# Substitutions in a minibinder against a Manduca sexta BTB protein

The target is a BTB domain-containing protein from Manduca sexta.

Target sequence: MHFVHDTTENRTNTVESPFETDVLRDILIFIYSNTAPRVGEMPDKLLEAADYYQLDRLKEMCVRVLRAKLTVENAIDTLQLADKYRDESLKQATIHFIRDQSPHSIMNSEGWANLKCLRLLTIISRCFVEDDYDPDILKQYITDNEKLNT

Starting minibinder: QKKSEKIEEAIKEAKKELKDVIDRFWEKRQRRRKRGGEGNEEEREEREEDLSELAEALLAVAARIAAAAQ

Backbone model:
């Protein structure tokens, strides 16, 4: 077998990993050191790998970076990531961010233009129009029900 | 391939319809927030009517996508 530096040998999937070398390098560094040096540069790619390898702490690190970097331009892509990886905290943070924007700015974004998932399109539409889509309203409703049951 | 393009066009049309829905109901939501409603019967009825209209509009969009997928 030839030296694996040959790109053809690297693509034989002898490692059986769907991830690029720099992503795998940060995964290995994380396993041995609890650090991910490039999480700020590629939080989306690292989130995918962290989910695949079941690295919950790395997933949380990636989510924190994604949340901190929310913009009108990336909010819909971030919502797609949150939905794909079933991260409710990131999903609610992203919905809250979108709800704070004017609907026109979100609907004029490239994320809206490229989004093809009807379910997510519906979620975004509802967050602009529904009174009870505020993340904090659920807390208030639970509190009121507890008083009623006392 | 042609089915995929049909679905893409249906999604484009759905986005236009969703924009109209958002424009209409977002303004209704802003009016309710400015009134500071305390949940009287009139405000409750208005909310229920608005939610019913919104649900119908969203179902129409979903039906458009489903029809294009056939």
């Amino acid at each position: 077998m030839h030296f694996v530096h040959d790109t053809t040998e690297n693509r034989t999937n002898t490692v059986e990993s769907p991830f690029e070398t720099d992503v795998l390098r940060d995964i290995l560094i994380f396993i041995y050191s609890n650090t991910a040096p490039r999480v700020g540069e590629m939080p989306d790619k690292l989130l995918e790998a962290a989910d695949y390898y079941q690295l919950d702490r790395l997933k949380e690190m990636c989510v924190r970076v994604l949340r901190a970097k929310l913009t009108v331009e990336n909010a819909i892509d971030t919502l797609q990531l949150a939905d794909k990886y079933r991260d409710e905290s990131l999903k609610q943070a992203t919905i809250h961010f979108i709800r704070d924007q004017s609907p026109h700015s979100i609907m004029n974004s490239e994320g809206w233009a490229n989004l093809k998932c009807l379910r997510l399109l519906t979620i975004i539409s509802r967050c602009f129009v529904e009174d009870d889509y505020d993340p904090d309203i659920l807390k208030q409703y639970i509190t009121d029900n507890e008083k009623l049951n006392t | 391939q042609k089915k995929s393009e049909k679905i893409e066009e249906a999604i484009k049309e759905a986005k236009k319809e969703l924009k109209d829905v958002i424009d209409r109901f977002w303004e209704k939501r802003q009016r309710r927030r400015k009134r500071g409603g305390e949940g009287n019967e009139e405000e409750r009825e208005e909310r229920e009517e608005d939610l019913s209209e919104l649900a119908e509009a969203l179902l129409a969009v979903a039906a458009r996508i489903a029809a294009a997928a056939q």

All structures and binding changes here are computed predictions rather than measurements.

## L54F

Problem: Leu54, on the binder's second helix, rests against target Val129 and Glu130. How does L54F compare with the starting design, the initial reference?

Solution: Predicted affinity is higher, and this design becomes the reference. Phe54 keeps target Val129 and trades Glu130 for Ser125 and Arg126, so its ring probably covers this helix surface better.

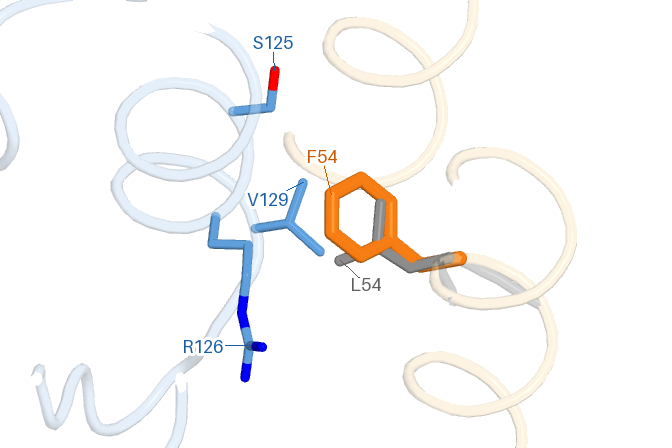
L54F beside target Ser125, Arg126 and Val129, with the old binder overlaid on the new pose (old side chain gray, new orange, target blue). Each close-up shows one of several predicted models, with close polar atoms joined by dashes; a bond that most other predictions lack is treated as absent in the text.

## I11F/K15L/L59F/A69Q

Problem: On the binder's first helix, Ile11 touches target Lys116, while Lys15 contacts Trp112 and Leu121 and hydrogen-bonds to the nearby target backbone. Leu59 grazes target Asn145, and Ala69 has no lasting partner. What does I11F/K15L/L59F/A69Q do?

Solution: The design ranks higher and is carried forward. Phe11 keeps target Lys116, Gln69 hydrogen-bonds to that residue's backbone, and Phe59 makes no stable contact. Leu15 meets target Trp112, Ala113 and Leu121. This nonpolar patch may prefer leucine to lysine, though no substitution is isolated.

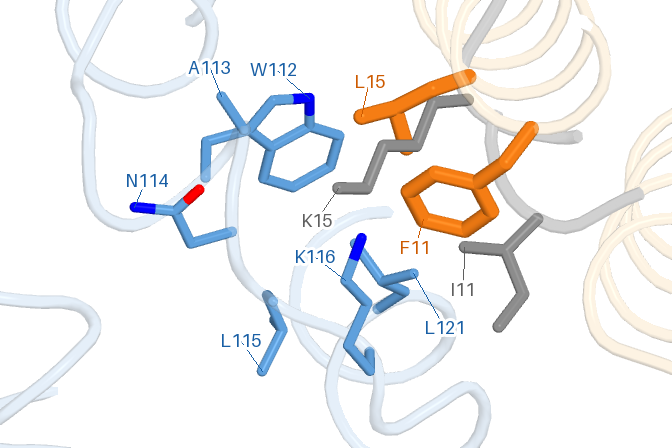
K15L and I11F near target Trp112, Ala113, Lys116 and Leu121.

## I22W/R33T

Problem: Binder Ile22 sits among target Met107, Trp112, Ser125 and Phe128, and Arg33 brushes target Asp131. How does I22W/R33T fare?

Solution: The design is far less likely to bind, by the model, and cannot be placed reliably. Tryptophan may be too bulky here, although R33T could contribute.

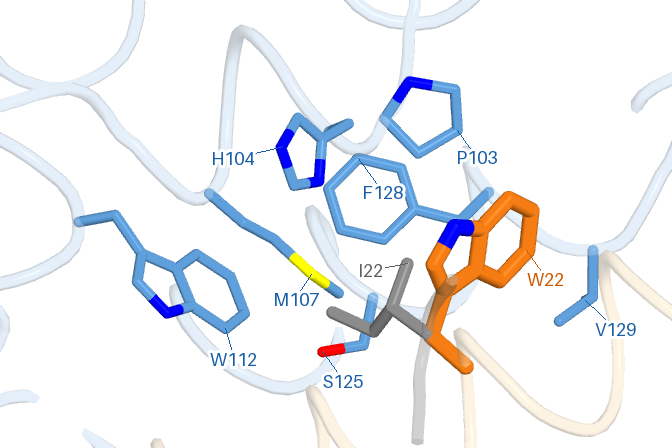
I22W among target Met107, Trp112, Ser125 and Phe128.

## L15I/K19F/D23V/F54M

Problem: Binder Leu15 and Phe54 hold the patches around target Trp112 and Val129, respectively. Lys19 lies on target Met107, and Asp23 skims His104 and Met107. What follows from L15I/K19F/D23V/F54M?

Solution: Predicted affinity decreases sharply. Phe19 keeps target Met107 and Val23 meets Pro103 and His104, but Ile15 loses Leu121 and Met54 retains only Ser125. Those losses plausibly outweigh the gain.

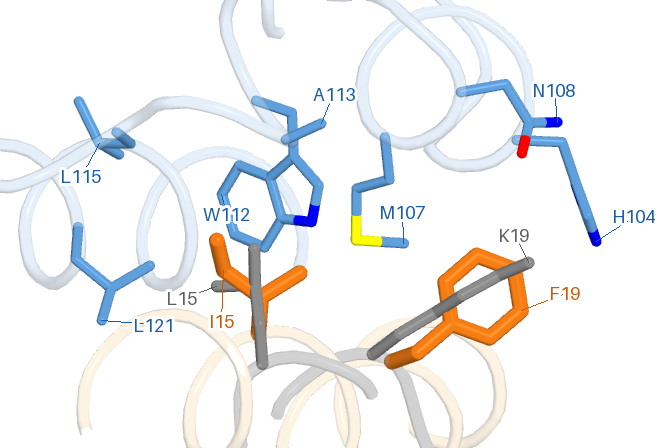
L15I and K19F near target Met107, Trp112 and Leu121.

## R32A/E38L

Problem: Binder Arg32 now only grazes target Asp131, and Glu38, in a binder loop, has no regular partner. Does R32A/E38L matter?

Solution: It is predicted to impair binding severely. Neither new residue holds the target, and the pose shifts, separating binder Leu18 and Ile22 from target Trp112. The substituted residues' own contacts do not explain this.

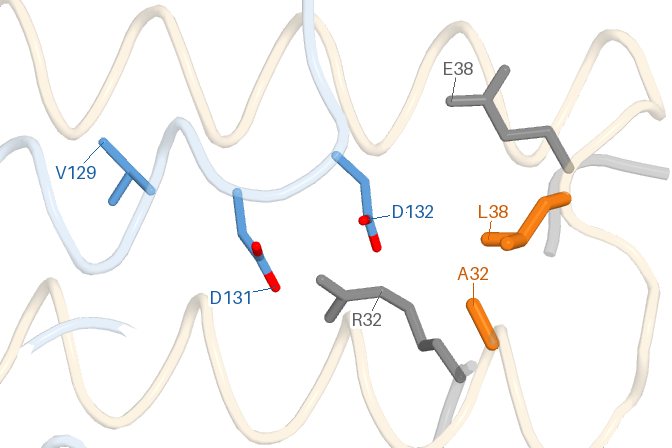
R32A and E38L, with target Val129, Asp131 and Asp132.

## K19A/F25H

Problem: Binder Lys19 touches target Met107, and Phe25 covers target Val129. Where does K19A/F25H rank?

Solution: It ranks lower. Both new residues keep those partners, but binder Leu18 and Ile22 lose target Trp112. A shorter side chain at 19 or a more polar ring at 25 may pack less well.

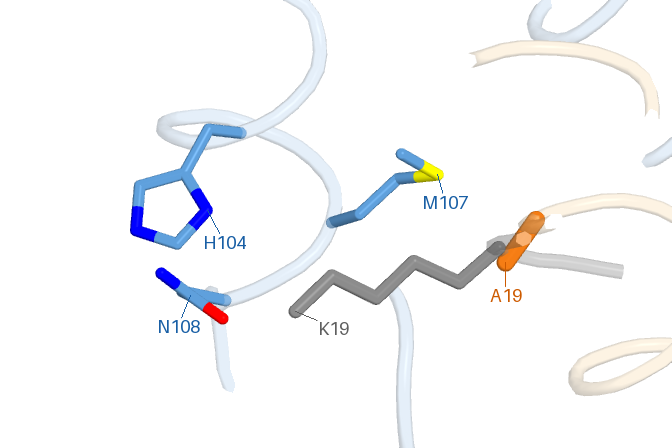
K19A near target His104, Met107 and Asn108.

## I22L

Problem: Binder Ile22 contacts target Met107, Trp112, Ser125 and Phe128. What is the effect of I22L?

Solution: Predicted affinity is much lower, and no dependable pose emerges. The two residues are isomers, so the site probably selects for isoleucine's branching close to the backbone.

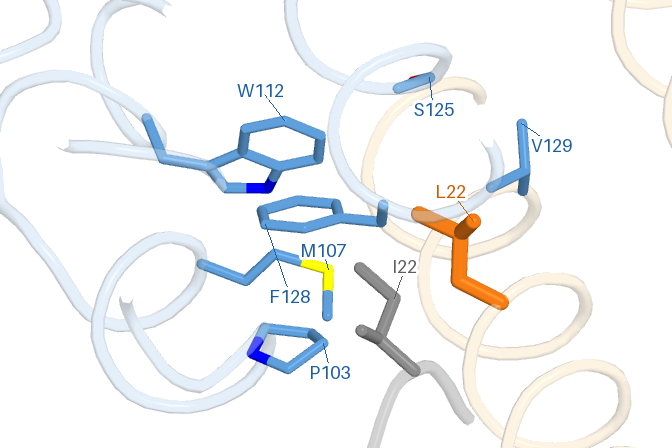
I22L with target Met107, Trp112, Ser125 and Phe128.

## L15F/A66S

Problem: Binder Leu15 lies against target Trp112, Ala113 and Leu121, while Ala66 brushes target Leu118. How does L15F/A66S compare?

Solution: The design ranks far lower. Both positions keep their partners, so the contacts leave the drop unexplained.

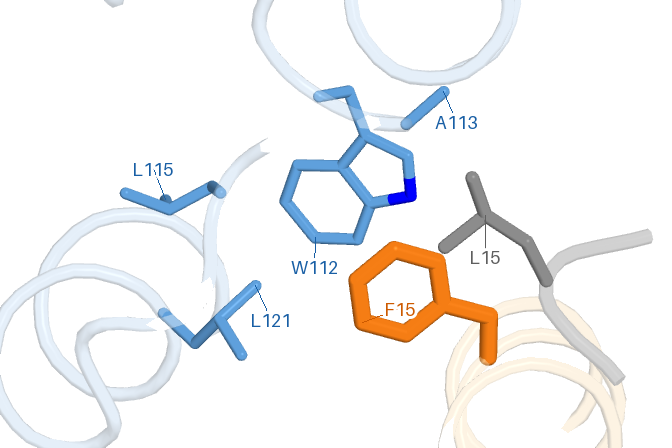
L15F beside target Trp112, Ala113 and Leu121.

## L51E

Problem: Binder Leu51 leans on Glu130 in an acidic target loop. What does L51E do?

Solution: Predicted affinity increases, making this the reference. Glu51 keeps target Glu130 and hydrogen-bonds to the backbone of Asp131, while binder Phe54 also reaches Glu130. These gains apparently outweigh the repulsion from target Asp131's nearby charge.

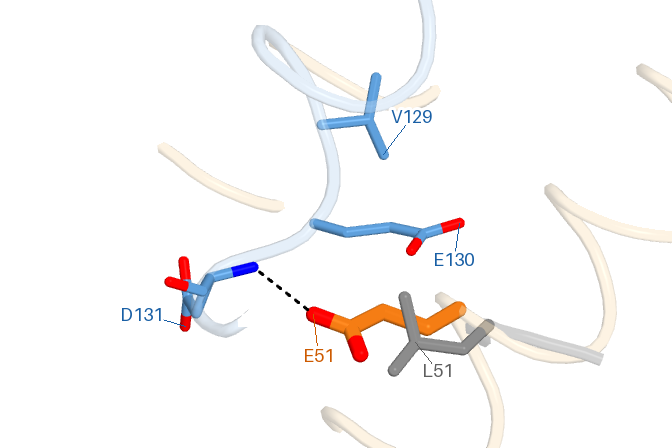
L51E next to target Val129, Glu130 and Asp131.

## E8F/K19G/I65K/A66I

Problem: Binder Glu8 forms a salt bridge with target Lys116, and Lys19 touches target Met107. Ile65 rests on target Leu118, which Ala66 grazes. How does E8F/K19G/I65K/A66I fare?

Solution: Predicted affinity falls steeply, and the binder's placement is uncertain. Possible causes include the lost charge pair, a helix-weakening glycine and a lysine facing a nonpolar partner.

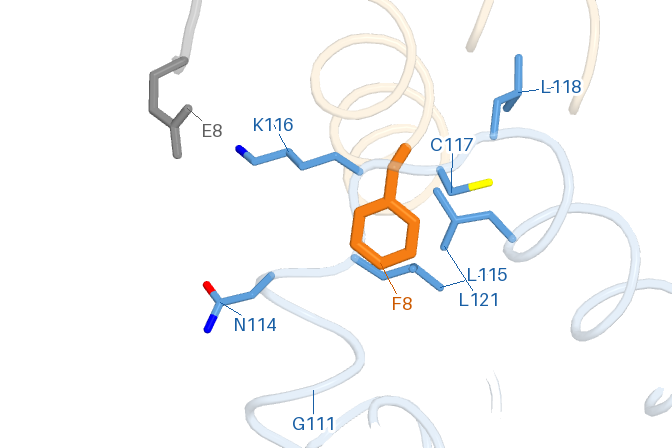
E8F near target Lys116, with the variant overlaid on the earlier design's pose.

## K19E/D23I

Problem: Binder Lys19 contacts target Met107, which Asp23 only skims. What comes of K19E/D23I?

Solution: The pair is predicted to improve binding and joins the reference. Glu19 keeps target Met107 and hydrogen-bonds to Trp112, while Ile23 covers Pro103, His104 and Met107. The new polar bond, the added nonpolar cover or both could be responsible.

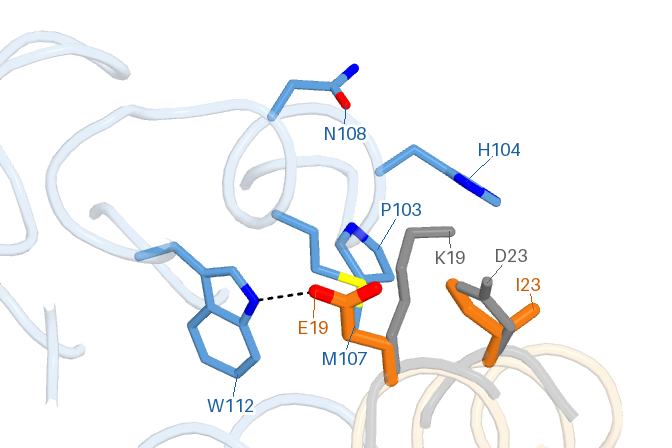
K19E and D23I with target Pro103, His104, Met107 and Trp112.

## R32N/F54N

Problem: Binder Arg32 now forms a salt bridge with target Asp131, and Phe54 spans target Ser125, Arg126, Val129 and Glu130. Where does R32N/F54N rank?

Solution: It ranks far below the reference. Neither asparagine stays in contact with the target, so the design likely suffers from losing both a charge pair and broad packing.

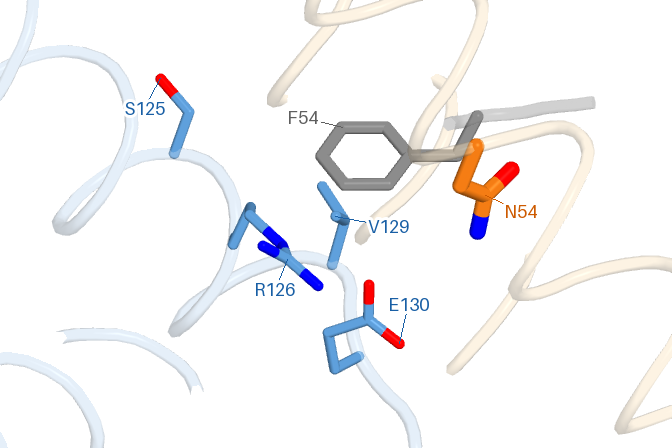
F54N opposite target Ser125, Arg126, Val129 and Glu130.

## I22L with Glu19, Ile23 and Glu51

Problem: Binder Ile22 still meets target Met107, Trp112, Ser125 and Phe128. What does I22L do in the present reference?

Solution: Predicted affinity is again much lower. Leu22 loses target Phe128, and neighboring binder Ile23 loses target Pro103, supporting the inference that shape matters here.

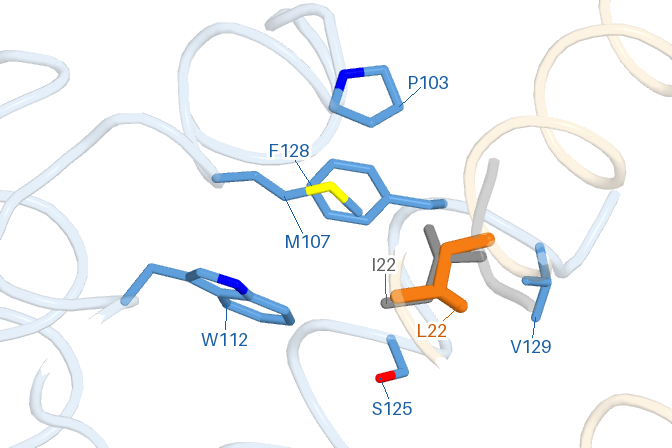
I22L amid target Pro103, Met107, Trp112 and Phe128.

## L18F

Problem: Binder Leu18 nestles against target Trp112 and Leu121. How does L18F compare?

Solution: The design is less likely to bind, by the model. Phe18 keeps only target Leu121, and binder Ile65 and Gln69 lose target Leu118 and Lys116, respectively. The ring may nudge both helices out of position.

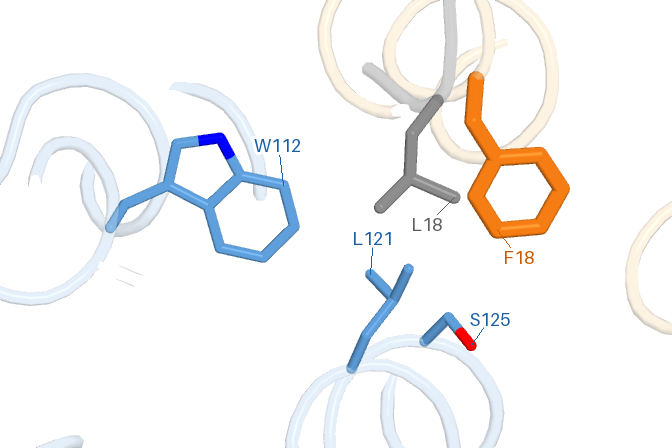
L18F near target Trp112, Leu121 and Ser125.

## F11Y

Problem: Binder Phe11 lies along target Lys116. What is the effect of F11Y?

Solution: Predicted affinity is about the same, and the reference keeps Phe11. Tyr11 retains target Lys116 and hydrogen-bonds to the Leu115 backbone, but binder Leu15 loses target Leu121. The two effects may cancel.

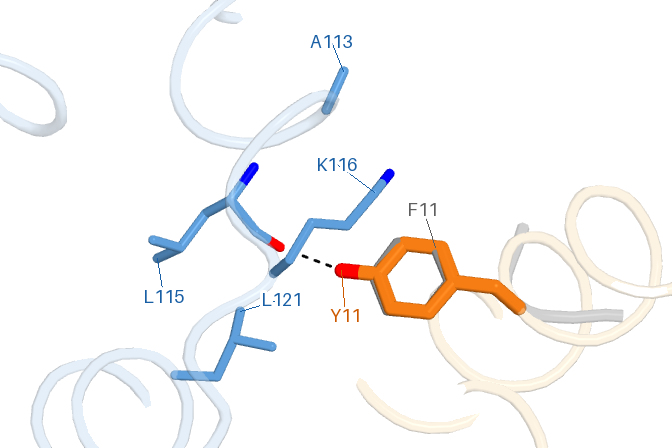
F11Y beside target Leu115, Lys116 and Leu121.

## L18S/E19Y/R32N/F54W

Problem: Binder Leu18 touches target Trp112 and Leu121, and Glu19 meets target Met107 and Trp112. Arg32 pairs with target Asp131, and Phe54 covers the patch around target Val129. What does L18S/E19Y/R32N/F54W do?

Solution: It is predicted to impair binding greatly. On the target, Ser18 loses Leu121, Tyr19 loses Trp112, Asn32 loses Asp131 and Trp54 loses Ser125. The damage may be cumulative.

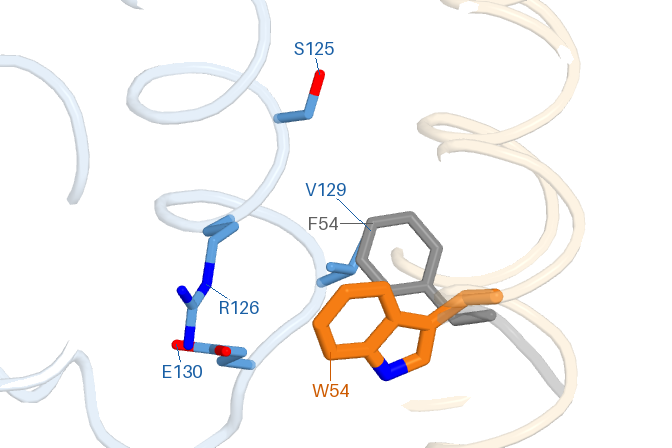
F54W with target Ser125, Arg126, Val129 and Glu130.

## E19Y/I22W

Problem: Binder Glu19 hydrogen-bonds to target Trp112, and both it and Ile22 contact target Met107 and Trp112. How does E19Y/I22W fare?

Solution: It ranks far lower, without a trustworthy pose. Crowding by the large rings is plausible, but neither is tested alone.

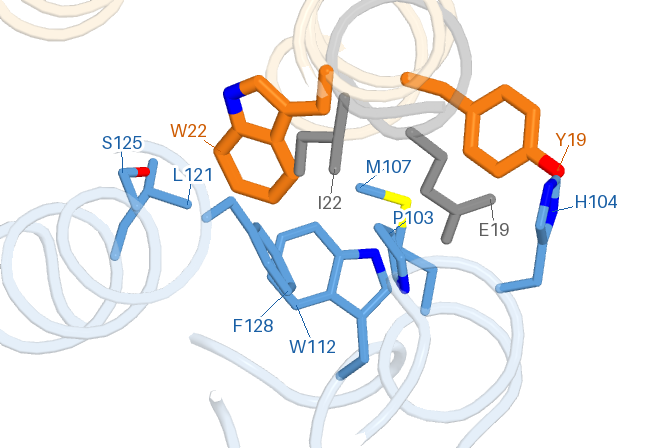
I22W and E19Y near target Met107, Trp112 and Phe128.

## F11Y/L18I

Problem: Binder Phe11 touches target Lys116, and Leu18 bridges target Trp112 and Leu121. What follows from F11Y/L18I?

Solution: Predicted affinity decreases. Tyr11 again bonds to the target Leu115 backbone, while Ile18 loses target Trp112. Since F11Y alone is roughly neutral, L18I is the likelier cause.

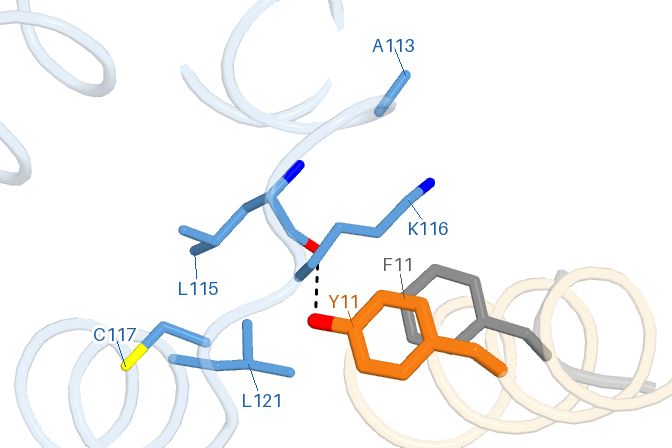
F11Y near target Leu115, Lys116 and Cys117.

## The final design

The best design carries I11F/K15L/K19E/D23I/L51E/L54F/L59F/A69Q. It ranks far higher than the start, and its interface is predicted with confidence.

Final sequence: QKKSEKIEEAFKEALKELEDVIIRFWEKRQRRRKRGGEGNEEEREEREEDESEFAEALFAVAARIAAAQQ

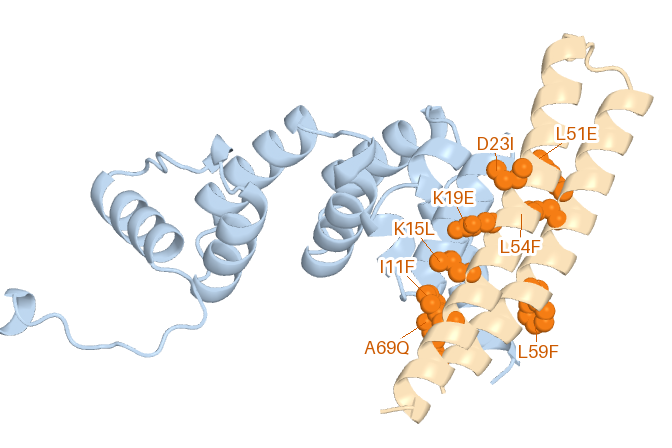
The final complex, with the target pale blue, the binder pale orange and side chains that differ from the start as orange spheres.

## What this target wants

On the binder's first helix, the predictions favor closely fitting aliphatic side chains: Leu15 and Leu18 against target Trp112 and Leu121, and Ile22 between target Met107 and Phe128. Beside them, they favor Glu19 and Ile23 together, giving a hydrogen bond to target Trp112 and cover for target Pro103 and His104. Position 11 accepts phenylalanine or tyrosine. Binder Phe25 and Trp26 supply further packing around target Phe128 and Val129, though neither is varied alone.

On the second helix, they favor Phe54 across target Ser125, Arg126 and Val129, with Glu51 bonding to the backbone of the target's acidic loop. The top-ranked design also keeps binder Arg29 and Arg32 paired with target Asp131, and Ile65 on target Leu118.

The predictions argue against reshaping or enlarging binder positions 15, 18 and 22, with the clearest evidence from I22L and L18F. Designs that replace Phe54 or Arg32 also rank far lower, although always alongside other substitutions.